This site on an Enterobacterales protein, the putative Se/S carrier protein-like domain-containing protein, asks an antibody to handle several kinds of chemistry at once. Charged side chains lie among exposed hydrophobic ones, beside strand and loop backbone that can form hydrogen bonds.

The target, possibly one domain of the full protein: MNIRYLFLFHTPLGAVLLKKALAQRQIMFRVFDAPRQLTAECGVAVSFNLPHDDCFQPFLNQDVSAVYRLDNESFPVLMWRDEQ

The starting Fv: VH: QVQLVESGGGVVRPGRSLRLSCAASGFTLSDNEMNWVRQAPGKGLEWVAYIQADGFLKYYRDSVKGRFTISRDDSKNTLYLQMNSLRTEDTAVYYCARDLVPSDPDDNDIYGMDVWGLGTTVTVSS VL: DIVMTQSPLSLSVTPGEPASISCRSSQSLRVTEDGNNLDWYLQKPGHSPQLLIYLASKRASGVPDRFSGSGSGTEYTLKISRVEAEDVGVYYCMQNLEMPDTFGQGTKLEIK

This is the structural model for those sequences.
């Protein structure tokens, strides 16, 4: 089972760093406008899938502001938030 | 067995509203990302709107943002496109389309639309 | 927005002969070494579009193996090794790397 994540950022640098990390691991991604309901910061969001057994934490960087899991049965589930 | 059927198209004057429906059968709509794509007479394909499986995340092309709303009713397994303030340039056949579901469970790639509806025609004219 | 440009816009092919359609993007669609966010669709006359190729080179379920996709970065090609009468229609490339999704203008394939 694959799990879809949505990463949000403080600045566009976070998206650039995430795209590089995903590419190095051969992971495809899509780029979206960041949903206004989830953030007022950077206007870019990145979405990608991971196998159920894989963790999203290795993809965090200093400019990631939040990580959501996209659940097909409910609203996006907050998985992690930068406390700063 | 998997099928999408659109309805609700018609002829309306500019400034009016229409609501398109897309009935899904053979699969659960709320498990899937869905799109609306349109095609003006004699023209190419144009993406219009997208709804994430969670039903919360929605995206629109700039030319319809603020006028069109994508939504769904999970109890009826039906996708909708509410089209307000219609303009003549909105005249098109409207298709709903489902994002591809990989046959390989190890495939975690993101990709396009494998199931399309039959289309419904919207004509906006004076 | 990523602009998708197809060539030719129209072609006529003798049945049994190969056909080739090109698609160029205004920026790279290459995400990984082998991964490109590029689809190909066919719209037969009077029908809805159907997916032929995803990720630039993978055939969708039920698509004959005479269809193949290739390319990377900003240049992509759809090939039909032997054109059949049922292949008549308009072919579109589409990128799904960055919102909004955008299609090429289409290539009409006809039989001579």

Every structure here is predicted, and every verdict on binding is computed from those structures rather than measured. Numbering runs sequentially along each chain. Binder residues carry VH or VL, and unprefixed residues belong to the target. Each mutant is built on, and compared with, the best design so far, called the incumbent.

## Mutant 1: CDR-H1 and H2

With VH D31S, VH Q52Y, VH A53P and VH D54N, predicted affinity rises, and all four carry forward. The tyrosine keeps the glutamine's contact with L70 and also reaches R4. VH N54 forms a backbone hydrogen bond with N72, in a loop the aspartate only grazed, and VH E33 now pairs with R30 as well as R4. The serine and proline contact N72 much as their predecessors did. No single mutation can take the credit.

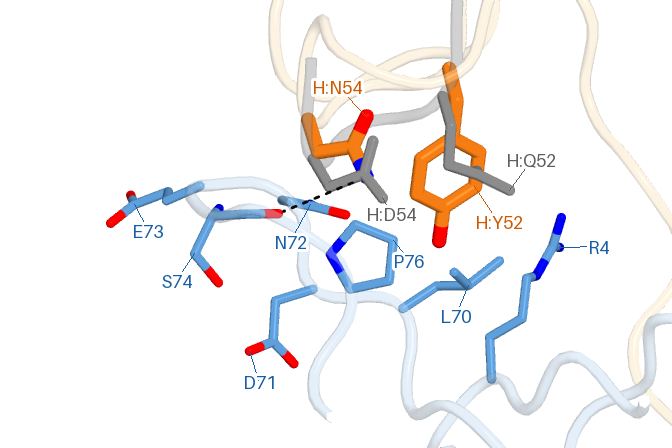
VH D54N and VH Q52Y near R4, L70 and N72, with old side chains gray, new ones orange and target residues blue. The close-ups each come from a single predicted structure, whose polar contacts are dashed; the description keeps to bonds found in a majority of the models.

## Mutant 2: The heavy loops and L3

VH E33D, VH Y59N, VH D104W and VL E98L make the modelled interface deteriorate. The shorter acid at VH 33 holds R4 but loses R30, and the VH N54 bond to N72 disappears. These losses may outweigh the tryptophan's new packing against I27 and P51. The asparagine and leucine preserve the earlier contacts.

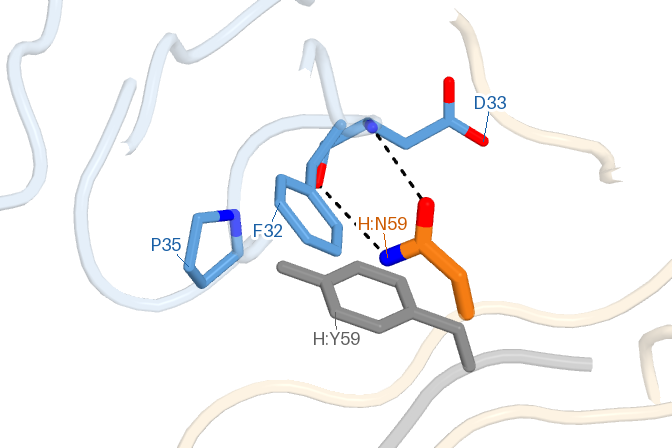
VH Y59N beside target F32, D33 and P35.

## Mutant 3: Three acids and a methionine

Combining VH E33K, VH D99Q, VL E33H and VL M99H sends predicted affinity sharply down. The complex cannot be placed reliably, so its contacts are unknown. Both VH acids previously paired with target arginines, and a lysine facing R4 and R30 plausibly turns attraction into repulsion.

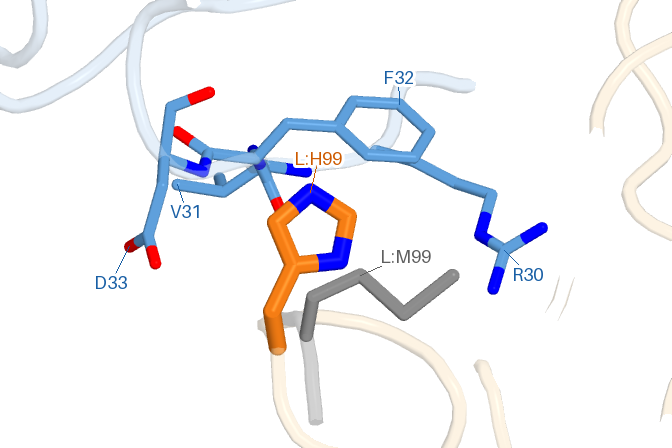
VL M99H, laid onto the incumbent's pose, near V31 and F32.

## Mutant 4: Two rings and two aspartates

The mutant carrying VH Y59F, VH D104H, VL E33D and VL M99D is expected to be a weaker binder. Phenylalanine lacks the tyrosine's hydroxyl and loses its bond to the backbone of target D33. VL D99 bonds there instead, but brings two negative charges together. VH E33 also loses R30, and these costs apparently exceed what VL D33 gains at Q26.

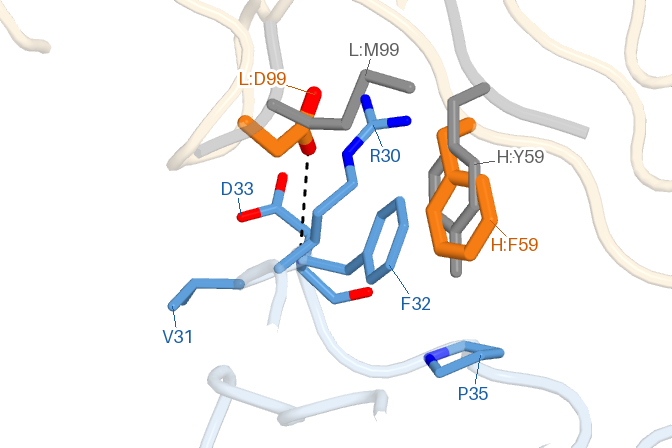
VL M99D and VH Y59F around target F32, D33 and P35.

## Mutant 5: CDR-H2 and L3

After VH Y52N, VH Y59E, VL N96S and VL E98P, the modelled interface deteriorates severely. No trustworthy binding arrangement emerges. Possible causes include removing the rings that covered R4, L70 and F32, adding an acid near target D33, and constraining CDR-L3 with proline where it pairs with the V31 backbone.

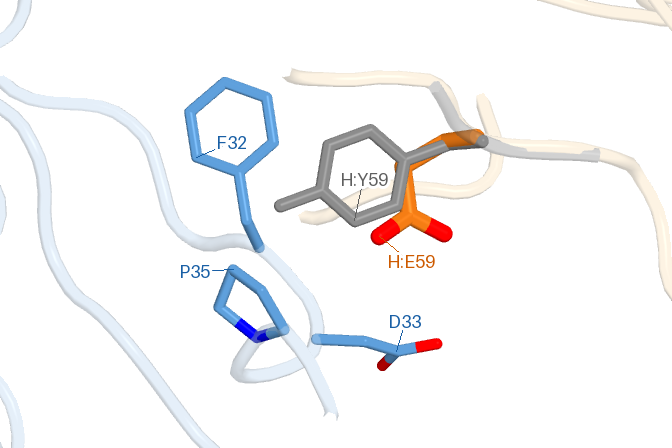
VH Y59E, superimposed on the incumbent's pose, near target F32, D33 and P35.

## Mutant 6: CDR-H3 and L3

Predicted affinity falls steeply with VH D104I and VL L97D. The aspartate keeps the backbone bond to V31 but gives up the leucine's packing against F29, while the isoleucine gains contact with P51. Replacing hydrophobic cover on an aromatic ring with a charge is the likelier problem.

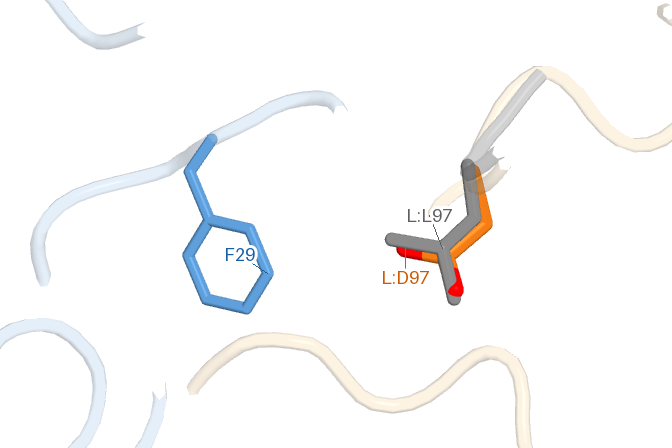
VL L97D beside F29.

## Mutant 7: CDR-H1, H2 and L3

VH S31N, VH Y50R and VL L97I yield what is expected to be a weaker binder. Where the tyrosine rested on F32, arginine puts a positive charge near R30. Even isoleucine loses F29, suggesting that shape matters at VL 97 as well as hydrophobicity. Hydrogen bonds to target R30, D33 and N72 also go.

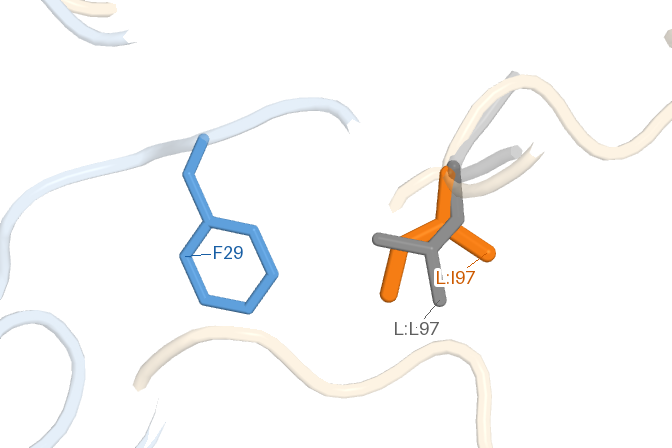
VL L97I next to F29.

## Mutant 8: CDR-H3 and L1

With VH D109S and VL E33D, the modelled interface improves, and this becomes the incumbent. The glutamate only brushed Q26, whereas the shorter aspartate lies against it and hydrogen bonds through both backbone and side chain. The serine lightly touches M28, and VH I110 regains F29. VL E33D also engages Q26 in mutant 4, where its companions may mask a benefit.

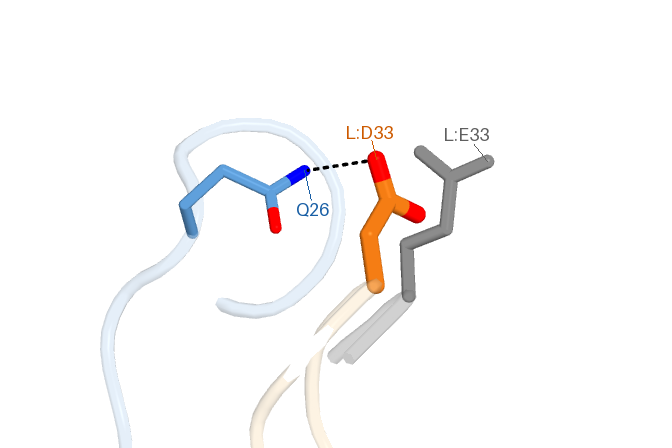
VL E33D beside Q26.

## Mutant 9: Two reversions and an amide

Introducing VH S31D, VH P53A and VL E98Q lowers predicted affinity. Their own contacts hardly change and do not explain this. Elsewhere, VH E33 loses R30 and VH N54 loses its backbone bond to N72, so the serine or proline may help position the heavy-chain loops.

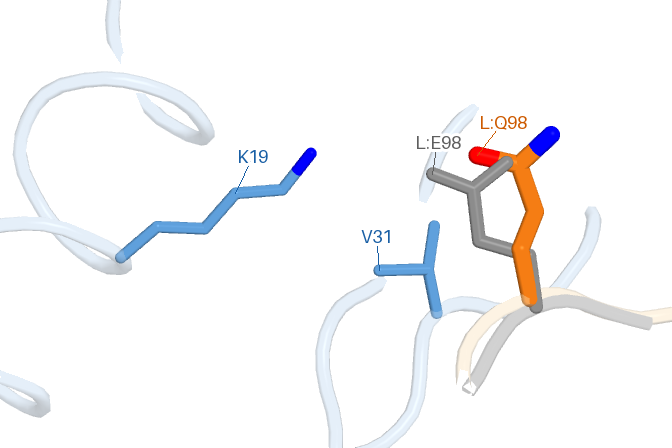
VL E98Q near K19 and V31.

## Mutant 10: Two histidines

VH F56H and VH Y59H leave predicted affinity essentially unchanged, and the incumbent stays. The histidines still lie against F75 and F32 respectively, although packing on S74 and the contacts with target D33 are lost. VH N54 gains a bond to the S74 backbone. Smaller, polar rings appear tolerable here.

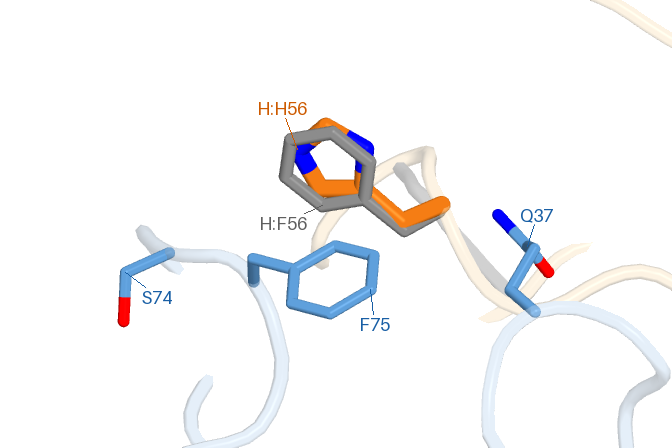
VH F56H among Q37, S74 and F75.

## Mutant 11: Two aromatics

The modelled interface deteriorates under VH L57F and VH D99Y. Phenylalanine adds L6 and L38 to the leucine's contacts, but tyrosine trades a salt bridge for a glancing touch on R30, and VH I110 leaves F29. The extra packing seems not to repay the disturbance around R30.

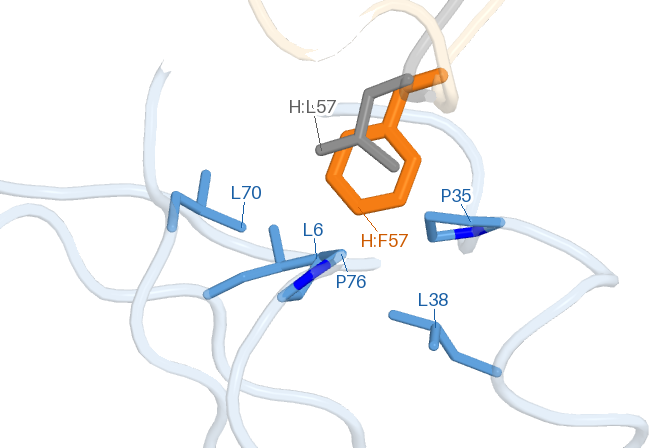
VH L57F among L6, P35, L38, L70 and P76.

## Mutant 12: Rearranged acids

VH N54D, VH G55D, VL D33E and VL E98Q together are expected to weaken binding. The two reversions give up the backbone bond to N72 and the side-chain bond and packing at Q26, a plausible explanation. VH D55 finds no lasting partner, and the glutamine contacts V31 as the glutamate did.

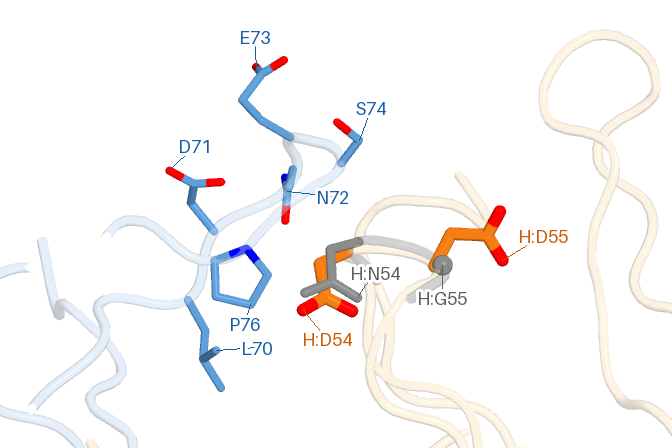
VH N54D and VH G55D beside the loop around N72 and S74.

## Mutant 13: CDR-H1 and L3

With VH E33Q, VL L97V and VL D101E, predicted affinity plunges. The model settles on no dependable pose, so explanations are tentative. Glutamine removes the charge that paired with R4 and R30, valine may fall short of F29, and the longer acid may fit poorly against R30.

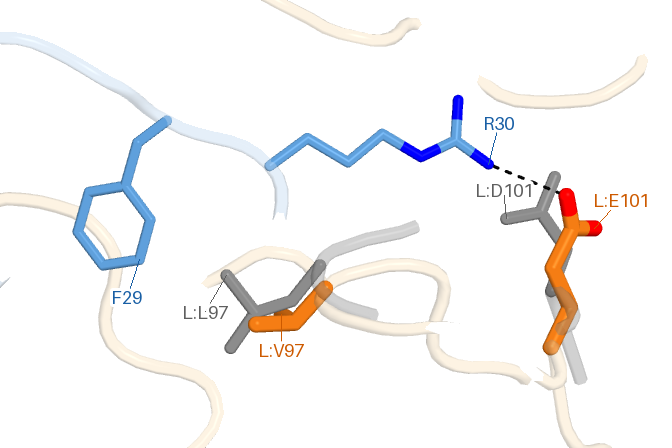
VL L97V and VL D101E with F29 and R30.

## Mutant 14: CDR-H3, L1 and L3

VH V101Q, VL N37M and VL E98Q improve the modelled interface, and all enter the incumbent. The valine had no steady contact, but VH Q101 lies along R30 and hydrogen bonds to it. Methionine packs against M28 and R30, where asparagine only skimmed the surface. Enclosing the arginine may offset the lost VH D99 salt bridge and lost CDR-H3 packing at F29 and N49. VL E98Q, also present in two rejected mutants, simply keeps V31.

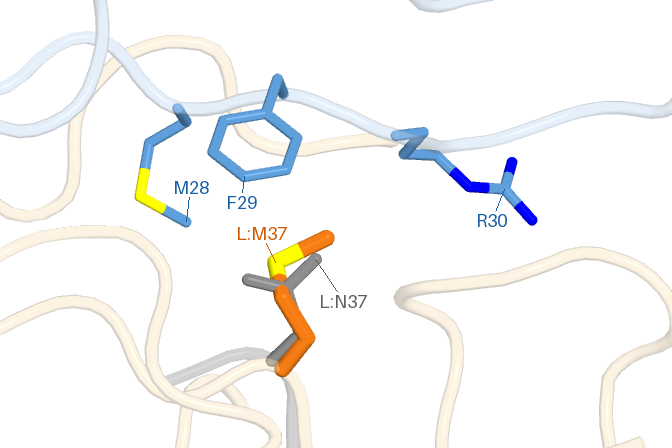
VL N37M beside M28, F29 and R30.

## Mutant 15: CDR-H2 and the light loops

A much weaker binder is expected from VH F56N, VL V31I, VL L55R and VL Q98R. The contacts explain this poorly, since the VL mutations add packing at A23 and M28 and a salt bridge to target D33. Candidate costs are the missing ring beside F75, the broken backbone bond to N72, and the loss of VH Q101 packing on R30.

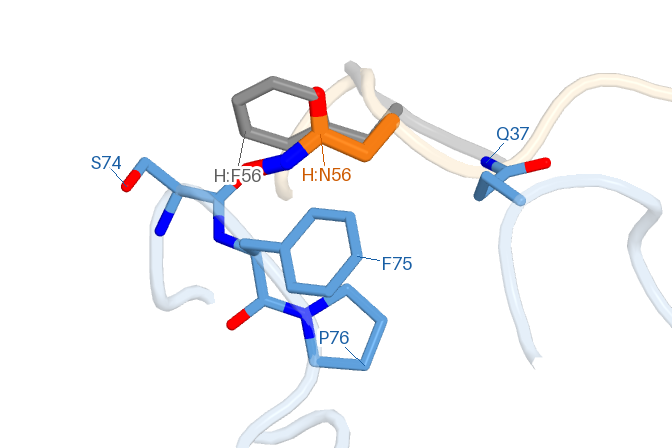
VH F56N near Q37, S74, F75 and P76.

## Mutant 16: CDR-H1, H2 and L1

VH E33I, VH P53Q, VH F56S and VL M37W cause a large fall in predicted affinity. Isoleucine forfeits the salt bridges to R4 and R30, probably a major cost, and the backbone bond to N72 goes too. Tryptophan keeps the methionine's contacts and adds a bond to the F29 backbone without rescuing the combination.

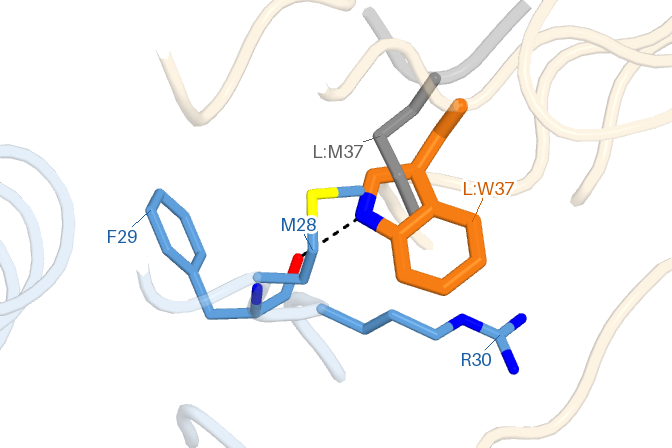
VL M37W beside M28, F29 and R30.

## Mutant 17: Within CDR-H2

Given VH P53R and VH F56S, the modelled interface deteriorates. Arginine abandons the proline's contact with N72 and sits near R4, where repulsion is likely. Serine keeps F75 but lacks the phenylalanine's backbone bond to Q37. Once more, VH E33 loses R30 and VH N54 loses its bond to N72.

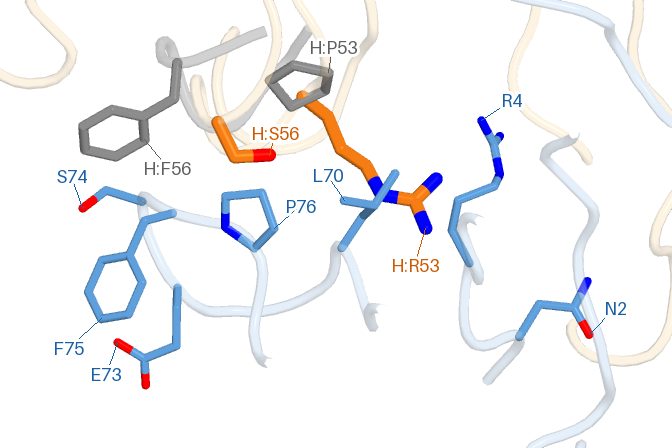
VH F56S and VH P53R near R4, L70, F75 and P76.

## What the target wants

The best design is mutant 14, which includes the mutations of mutants 1 and 8 and is expected to be a far stronger binder than the start.

Its sequence: VH: QVQLVESGGGVVRPGRSLRLSCAASGFTLSSNEMNWVRQAPGKGLEWVAYIYPNGFLKYYRDSVKGRFTISRDDSKNTLYLQMNSLRTEDTAVYYCARDLQPSDPDDNSIYGMDVWGLGTTVTVSS VL: DIVMTQSPLSLSVTPGEPASISCRSSQSLRVTDDGNMLDWYLQKPGHSPQLLIYLASKRASGVPDRFSGSGSGTEYTLKISRVEAEDVGVYYCMQNLQMPDTFGQGTKLEIK

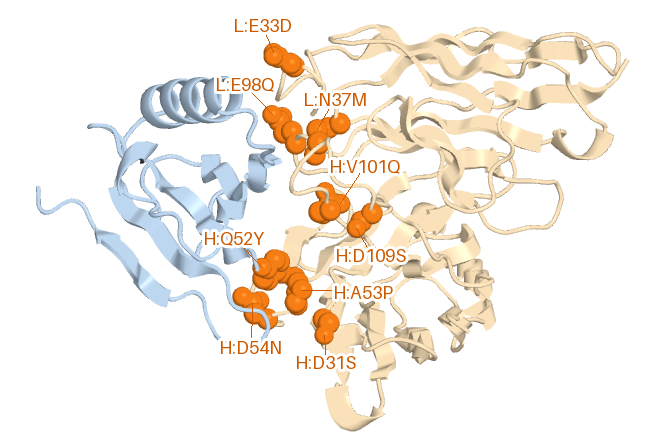
The final complex, with the target pale blue, the binder pale orange and side chains that differ from the start as orange spheres.

The predictions favor acids facing the target's arginines: glutamate at VH 33 to span R4 and R30, and aspartate at VL 101 for R30. Glutamine at VH 101 and methionine at VL 37 complete the surroundings of R30. Along the same strand, VL L97 and VL M99 pair with the V31 backbone while their hydrophobic side chains cover F29 and F32, helped at F32 by rings at VH 50 and VH 59.

Around the N72 loop, the favored set is VH Y52, VH P53 and VH N54, with a ring at VH 56 and a hydrophobic residue at VH 57. On the light-chain side, a short acid at VL 33 suits Q26.

The predictions disfavor positive charge near R4 or R30, acid near target D33, and replacement of VH E33 or VL L97, even by similar residues. Because every mutant combines mutations, each of these preferences remains an inference.